The binder covers a surface of prefoldin subunit 3 from Saccharomycetales formed by several beta strands and one face of an adjoining helix. It is a 64-residue minibinder with four strands and a helix of its own. All structures and effects on binding here come from modelling and have not been tested experimentally.

Target: MKLEFPDYRNPRGIPQAPFIDSVDDLCKDIEDASELVSELQQLFQKYQLMQAATTQRSRGLESKIPDLRKSLESVEFLMQQKSQFKTRYELNDTVYATAVVDPVDTVWLWLGANVMLEYPISEAETLLKTKLEDATSGLEKCTEDLEFLRENITTVEVNTARVINWRVTKSKHGIK

Starting design: MKIKYEYATDKGILLVLDEDDDFHLGTKTDSGRAVLYGSPVKLSEEDKKELKKEMKKFVKEVEQ

Backbone model:
Amino acid sequence: MKLEFPDYRNPRGIPQAPFIDSVDDLCKDIEDASELVSELQQLFQKYQLMQAATTQRSRGLESKIPDLRKSLESVEFLMQQKSQFKTRYELNDTVYATAVVDPVDTVWLWLGANVMLEYPISEAETLLKTKLEDATSGLEKCTEDLEFLRENITTVEVNTARVINWRVTKSKHGIK
Amino acid sequence: MKIKYEYATDKGILLVLDEDDDFHLGTKTDSGRAVLYGSPVKLSEEDKKELKKEMKKFVKEVEQ
Repeated sequence: MKLEFPDYRNPRGIPQAPFIDSVDDLCKDIEDASELVSELQQLFQKYQLMQAATTQRSRGLESKIPDLRKSLESVEFLMQQKSQFKTRYELNDTVYATAVVDPVDTVWLWLGANVMLEYPISEAETLLKTKLEDATSGLEKCTEDLEFLRENITTVEVNTARVINWRVTKSKHGIK
Repeated sequence: MKIKYEYATDKGILLVLDEDDDFHLGTKTDSGRAVLYGSPVKLSEEDKKELKKEMKKFVKEVEQ
């Protein structure tokens, strides 16, 4: 491989793209340039795959965070209820009921995958807070990674354009 | 818990009828996550009858 990578990797291990200071230092002839373009195209594809995976993870986290907040709010509301309360459930415009709710020590959580488990209410609060913190932190990390990937994709694109232009120039002026 | 019927309102307020004919309240998110109160809620017998009727009717219409 003609490319020399810098030592830097971001906190998730994504490598920094090499910057080509001088194509003359890397390429002796048109064959070298063609080989270097191929290496740059392979690197570009690797970055694109990482970008797609990180985007998908980011979208998953973005959809989970509001759900976790709503679930946590429900648990916290119930924890604050120290006495019986009434609430009105409306099935539709004409069917409704008054539900009388006693203070509860437990909740059932249906967190996906068709698994519903009963938790002590304080444990449910801790679980949901932890999941929300993890999702929020994960989304922040995805945002950082996508910015880093964008910068490195740009670097690879610029390098590729420079090598291609060098090759064209050598074809016109270096015929000998 | 084994669930016989469930309905969620547009605001995500969830009502569940279990196989023991107990009603539970809770919340349900758009992604299908739910929190149910640990104990059944208390309802008048008239309200229980009306709710069961409407929940069965709704399921029958969907299946047809």

Among the residues named, those numbered 67 and above are the target's, and the rest are the binder's. Each variant is built on the reference, the best design so far, and replaces it only if predicted to bind better.

## Variant 1: T27R/R33M/L43Q

T27, on the third strand, hydrogen-bonds to target S74. R33, on the fourth, grazes D67, W110 and L111, and loop residue L43 rests on A99. Relative to the starting design, predicted binding improves, and all three changes enter the reference.

M33 packs against D67, L68, S71 and L111, while Q43 keeps A99 and adds packing and a hydrogen bond with Y89. R27 only brushes S74. Methionine's flexible, nonpolar chain and glutamine's amide plausibly outweigh that loss, though their contributions cannot be separated.

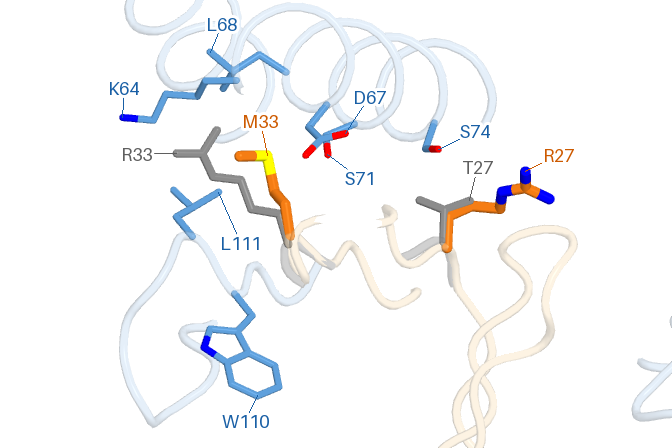
R33M and T27R near target D67, L68, S71, S74 and L111, with old side chains gray, new ones orange and target residues blue. Dashes in these pictures mark polar contacts in a single prediction; the text follows the consensus of the predictions, so the two can differ.

## Variant 2: L14F/D47Y/E54Y

Strand residue L14 has no steady partner. On the helix, D47 touches A97 and hydrogen-bonds to the T98 backbone, while E54 lies against L91 and V95 and hydrogen-bonds to N92. With these changes installed, the binder is predicted to be far inferior.

F14 reaches W110, but both helix hydrogen bonds disappear, and E50 and L51 lose packing. The bulky tyrosines may unseat the helix.

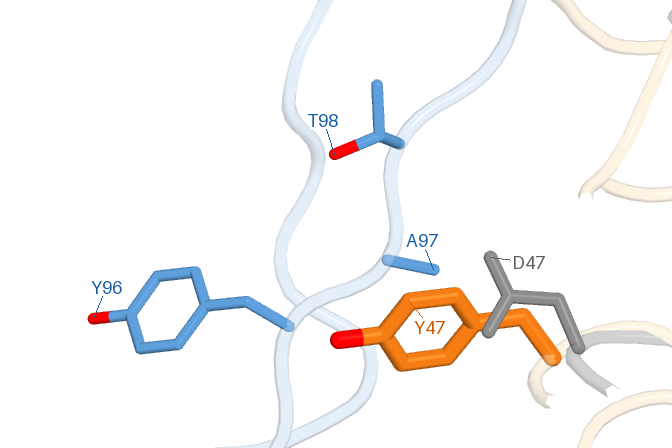
D47Y beside target Y96, A97 and T98.

## Variant 3: M1F/V41L/E54H

M1 rests on target W108, loop residue V41 on A99, and E54 on L91 and V95. Applied to the reference, these changes strongly disfavor predicted binding.

The model cannot place the binder reliably, leaving no contacts to explain the result.

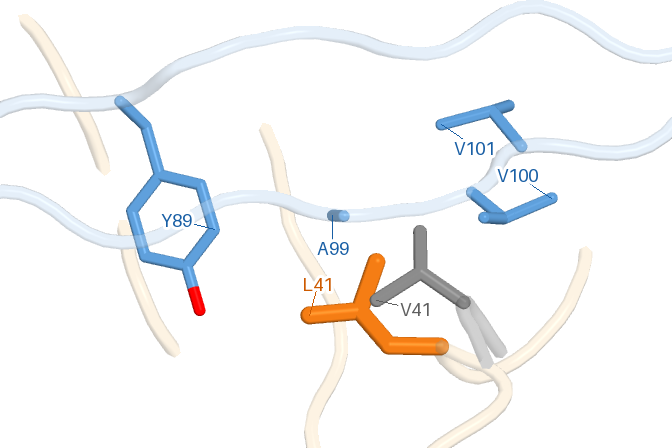
V41L near target Y89, A99, V100 and V101.

## Variant 4: L14V/L25H

L14 lacks a regular contact, whereas L25, on the third strand, packs against target Y89. For this pair, predicted binding deteriorates sharply.

No dependable binding position emerges. Histidine may be too polar for the cluster around Y89, or valine may disturb the binder's own packing.

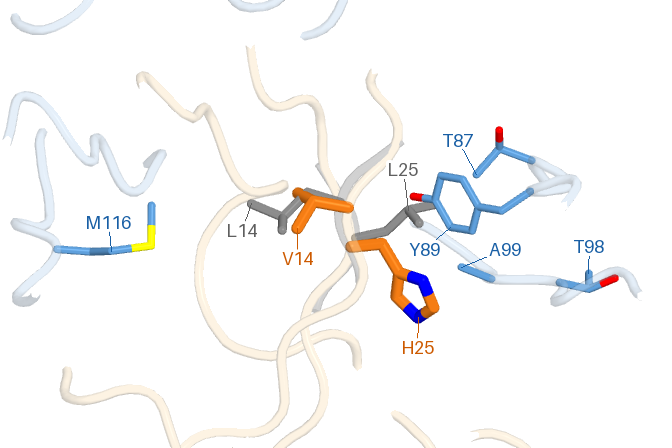
L25H and L14V with target T87, Y89, A99 and M116.

## Variant 5: L15Q/L51Y

L15, on the second strand, covers target Y89 and L91, and helix residue L51 meets L91 and A97. With both replaced, the binder is expected to be much weaker.

Its placement is uncertain. An amide and a large phenol may fit poorly where two leucines enclose L91.

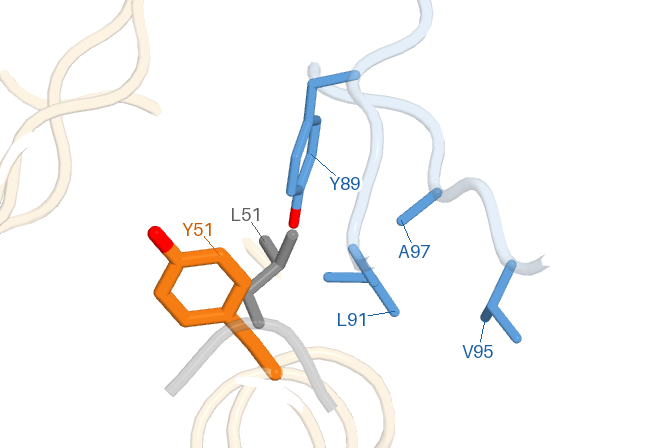
L51Y near target Y89, L91, V95 and A97.

## Variant 6: K42L/E54T

Loop residue K42 pairs its backbone with target V100 and forms a salt bridge with D102; E54 hydrogen-bonds to N92. Applied together, the changes heavily disfavor modelled binding.

The complex is unresolved. Leucine cannot form the salt bridge, and threonine may be too short to reach N92.

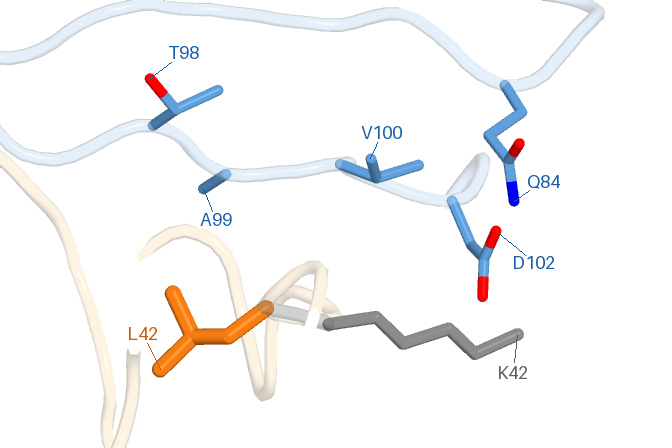
K42L beside target V100 and D102.

## Variant 7: V41I/Q43L

Both loop residues touch target A99, and Q43 also packs and hydrogen-bonds with Y89. Relative to the reference, computed binding falls steeply.

I41 and L43 retain A99, but position 43 loses Y89, and the T29–D67 and E54–N92 hydrogen bonds vanish. Restoring the original leucine suggests that glutamine's amide matters, although V41I may share responsibility.

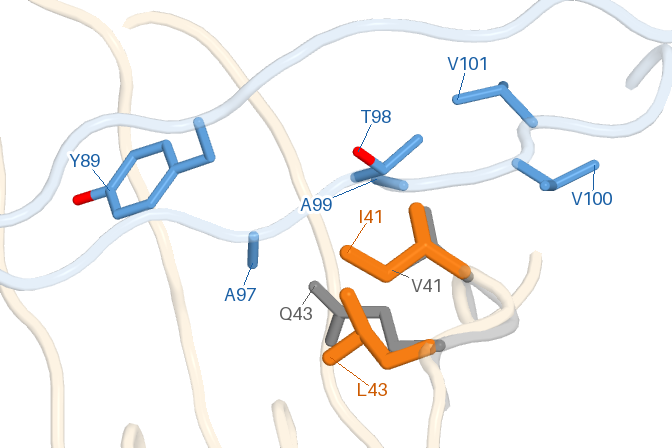
Q43L and V41I near target Y89, A99 and V100.

## Variant 8: L36M/G38K/E63I

L36, on the fourth strand, pairs its backbone with target W108 and packs on W108 and M116. G38 pairs with T106, and helix residue E63 has no steady partner. With these changes, the binder is predicted to be much poorer.

No reliable arrangement is found. Glycine may permit a backbone shape at the strand's end that lysine resists.

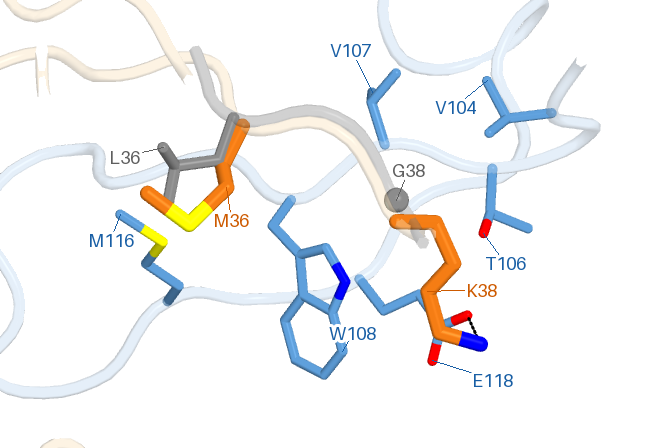
G38K and L36M near target T106, W108 and M116.

## Variant 9: L36V/V41D

L36 lies against target W108 and M116, and V41 against A99. Applied to the reference, the pair greatly disfavors predicted binding.

The binder's position is again doubtful. Burying a charged aspartate against A99 could be costly, and valine offers less surface at 36.

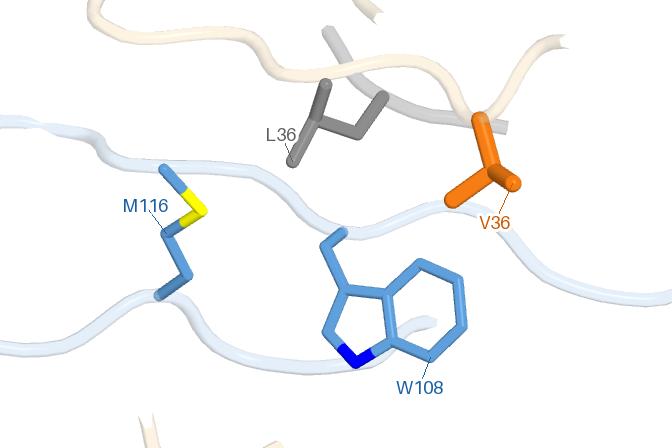
L36V beside target W108 and M116.

## Variant 10: T9W/Y37W

T9, on the first strand, touches target L91, while Y37, on the fourth, packs against L78 and V101. For this variant, modelled binding deteriorates greatly.

Both tryptophans keep those partners, with W9 adding N92 and W37 adding F85. However, Y7 and E54 lose L91, so the larger rings may gain contact by displacing other parts of the interface.

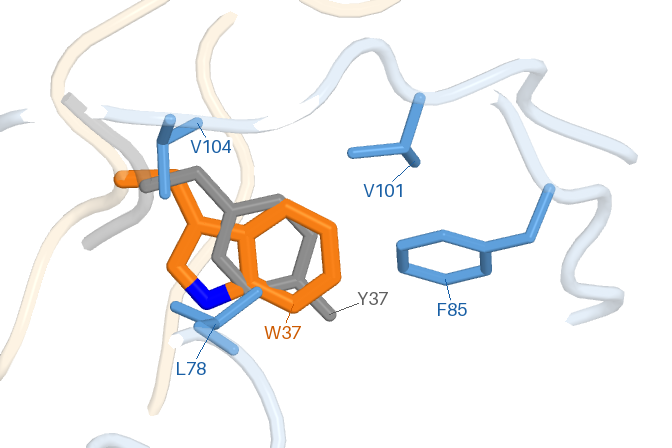
Y37W near target L78, F85 and V101.

## Variant 11: L25I/A34F/E54D

L25 meets target Y89, A34 packs and pairs its backbone with W110, and E54 reaches N92. With these changes installed, the binder is expected to be far inferior.

The model settles on no trustworthy complex. Phenylalanine could crowd the strand pairing, while aspartate shortens the reach from the helix.

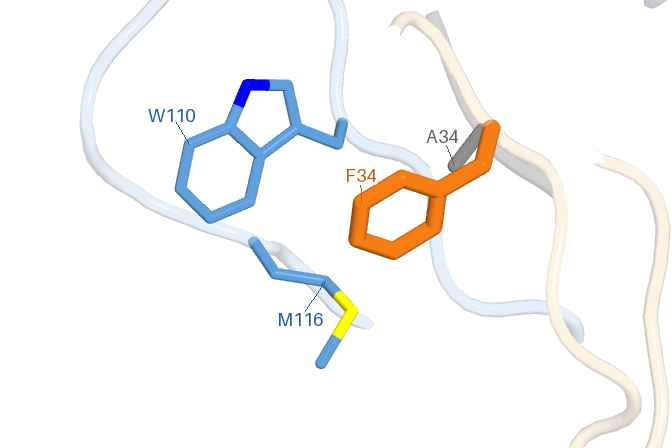
A34F beside target W110 and M116.

## Variant 12: L25M/L51R/E54G

L25 touches target Y89, and L51 and E54 both cover L91. Applied together, the changes strongly disfavor computed binding.

Docking is uncertain. Arginine brings charge to a nonpolar patch and glycine tends to loosen helices, so either could be responsible.

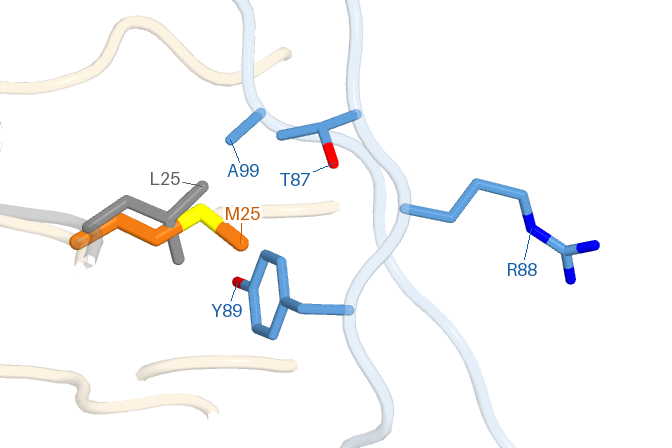
L25M near target T87, Y89 and A99.

## Variant 13: E6L/L15K

E6, on the first strand, grazes target W110, and L15 packs on Y89 and L91. Relative to the reference, predicted binding drops sharply.

No convincing placement results. As with glutamine earlier, a polar group at 15 may suit this hydrophobic patch poorly.

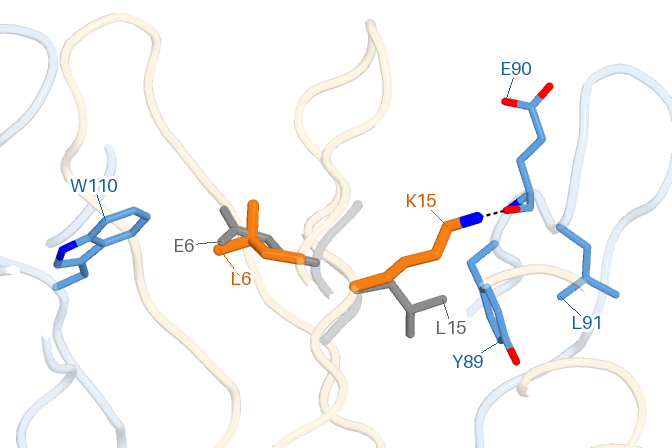
L15K and E6L with target Y89, L91 and W110.

## Variant 14: L25F/M33T/Q43I

L25 and Q43 contact target Y89, while M33 spans D67, L68, S71 and L111. With all three replaced, the binder is predicted to be inferior.

F25 keeps Y89 and adds T87 and A99, but T33 retains only L111, and I43 only A99. Lost reach at 33 and the missing hydrogen bond at 43 probably outweigh the extra aromatic packing.

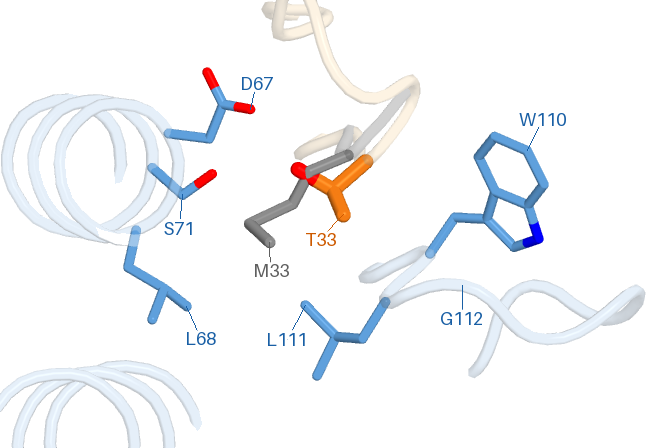
M33T near target D67, L68, S71 and L111.

## Variant 15: A34M/D47L/E54N

A34 pairs with target W110, and D47 and E54 hydrogen-bond to T98 and N92, respectively. Applied to the reference, this set heavily disfavors predicted binding.

The bound geometry remains unclear. Leucine cannot replace aspartate's hydrogen bond, and methionine may be too large at 34.

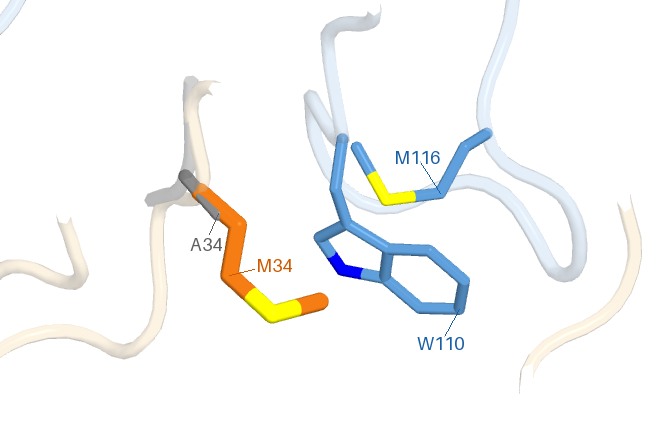
A34M beside target W110 and M116.

## Variant 16: I13L/L36I

I13, on the second strand, rests on target Y89; L36 pairs with W108 and packs on W108 and M116. For this pair, predicted binding improves, and both changes join the reference.

L13 keeps Y89. I36 preserves the backbone pairing but gives up its packing, while M1 and I3 now meet M116. Isoleucine's preference for strands may help, or the N-terminus may fit better, but neither change is tested alone.

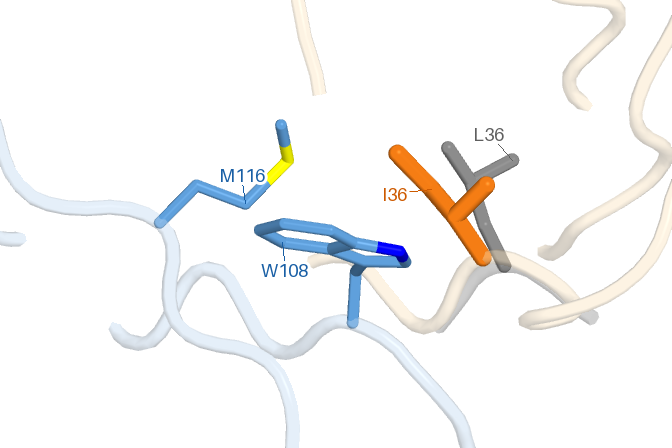
L36I beside target W108 and M116.

## Variant 17: S31H/A34N/D47Y

Loop residue S31 hydrogen-bonds to target D67, A34 pairs with W110, and D47 bonds to the T98 backbone. With these changes installed, the binder is expected to be much weaker.

The model gives no secure placement. Each replacement is larger and could crowd a close hydrogen bond.

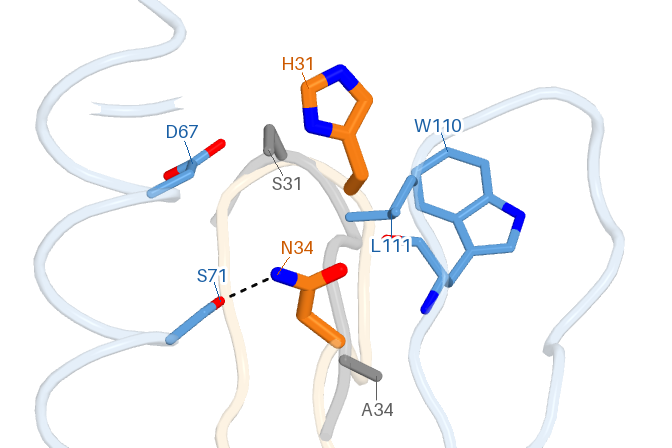
A34N and S31H near target D67, S71, W110 and L111.

## Variant 18: T29S/E54K

T29, on the third strand, packs against target D67, and E54 contacts L91, N92 and V95. Applied to the reference, the changes strongly disfavor modelled binding.

S29 hydrogen-bonds to D67, but K54 finds no steady partner, and the L15–L91 and Y37–V101 contacts and Q43–Y89 hydrogen bond are lost. The charge reversal may release the helix and shift the binder.

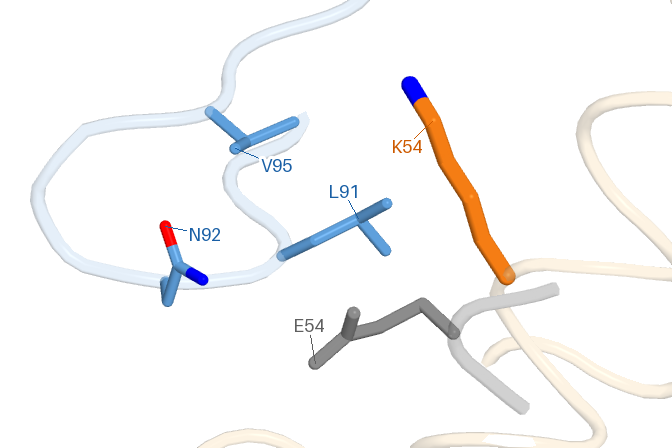
E54K near target L91, N92 and V95.

## Variant 19: Y7F/Q43Y/E54Q

Y7, on the first strand, touches target L91, while Q43 and E54 hydrogen-bond to Y89 and N92, respectively. Relative to the reference, predicted binding deteriorates.

F7 keeps L91 and gains a backbone bond to Y89. Y43 packs along A97, T98 and A99, and Q54 retains L91 and V95, but both lose their hydrogen bonds, which may explain the decline.

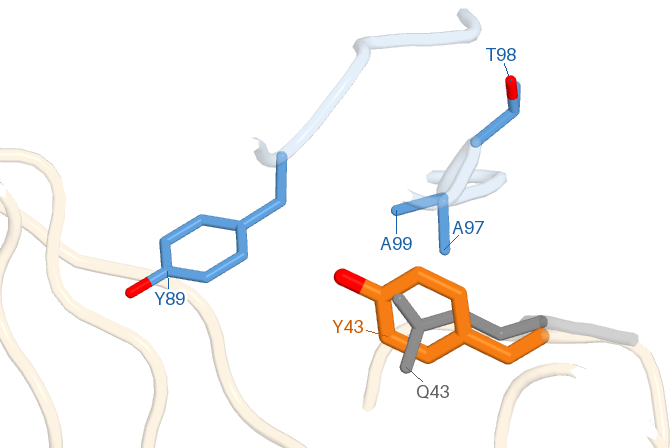
Q43Y near target Y89, A97, T98 and A99.

## What the target favors

The best design is variant 16, which carries I13L/T27R/R33M/L36I/L43Q and has a confidently modelled interface.

Final design: MKIKYEYATDKGLLLVLDEDDDFHLGRKTDSGMAVIYGSPVKQSEEDKKELKKEMKKFVKEVEQ

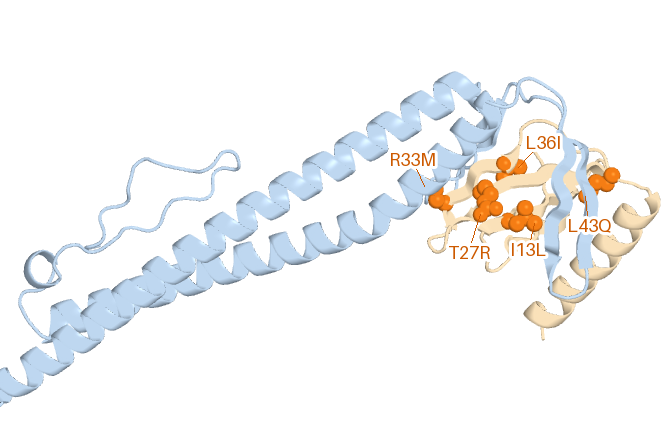
The final complex, with the target pale blue, the binder pale orange and side chains that differ from the start as orange spheres.

The predictions favor keeping the backbone pairing of binder A34, I36 and G38 with target W110, W108 and T106, with small residues at 34 and 38. Beside it, M33 supplies a long, nonpolar chain, while V35 and Y37 pack against the target's helix and strands. Target Y89 and L91 appear to suit leucines at 13, 15, 25 and 51, and A99 a compact valine at 41.

Around this packing, the models favor specific polar partners: S31 for D67, K42 for D102, Q43 for Y89, D47 for the T98 backbone and E54 for N92. They argue against charged or polar groups on the hydrophobic patches, tryptophans at 9 and 37 together, and trading hydrogen bonds for bulk. Because every variant combines changes, the preference at any single position remains an inference.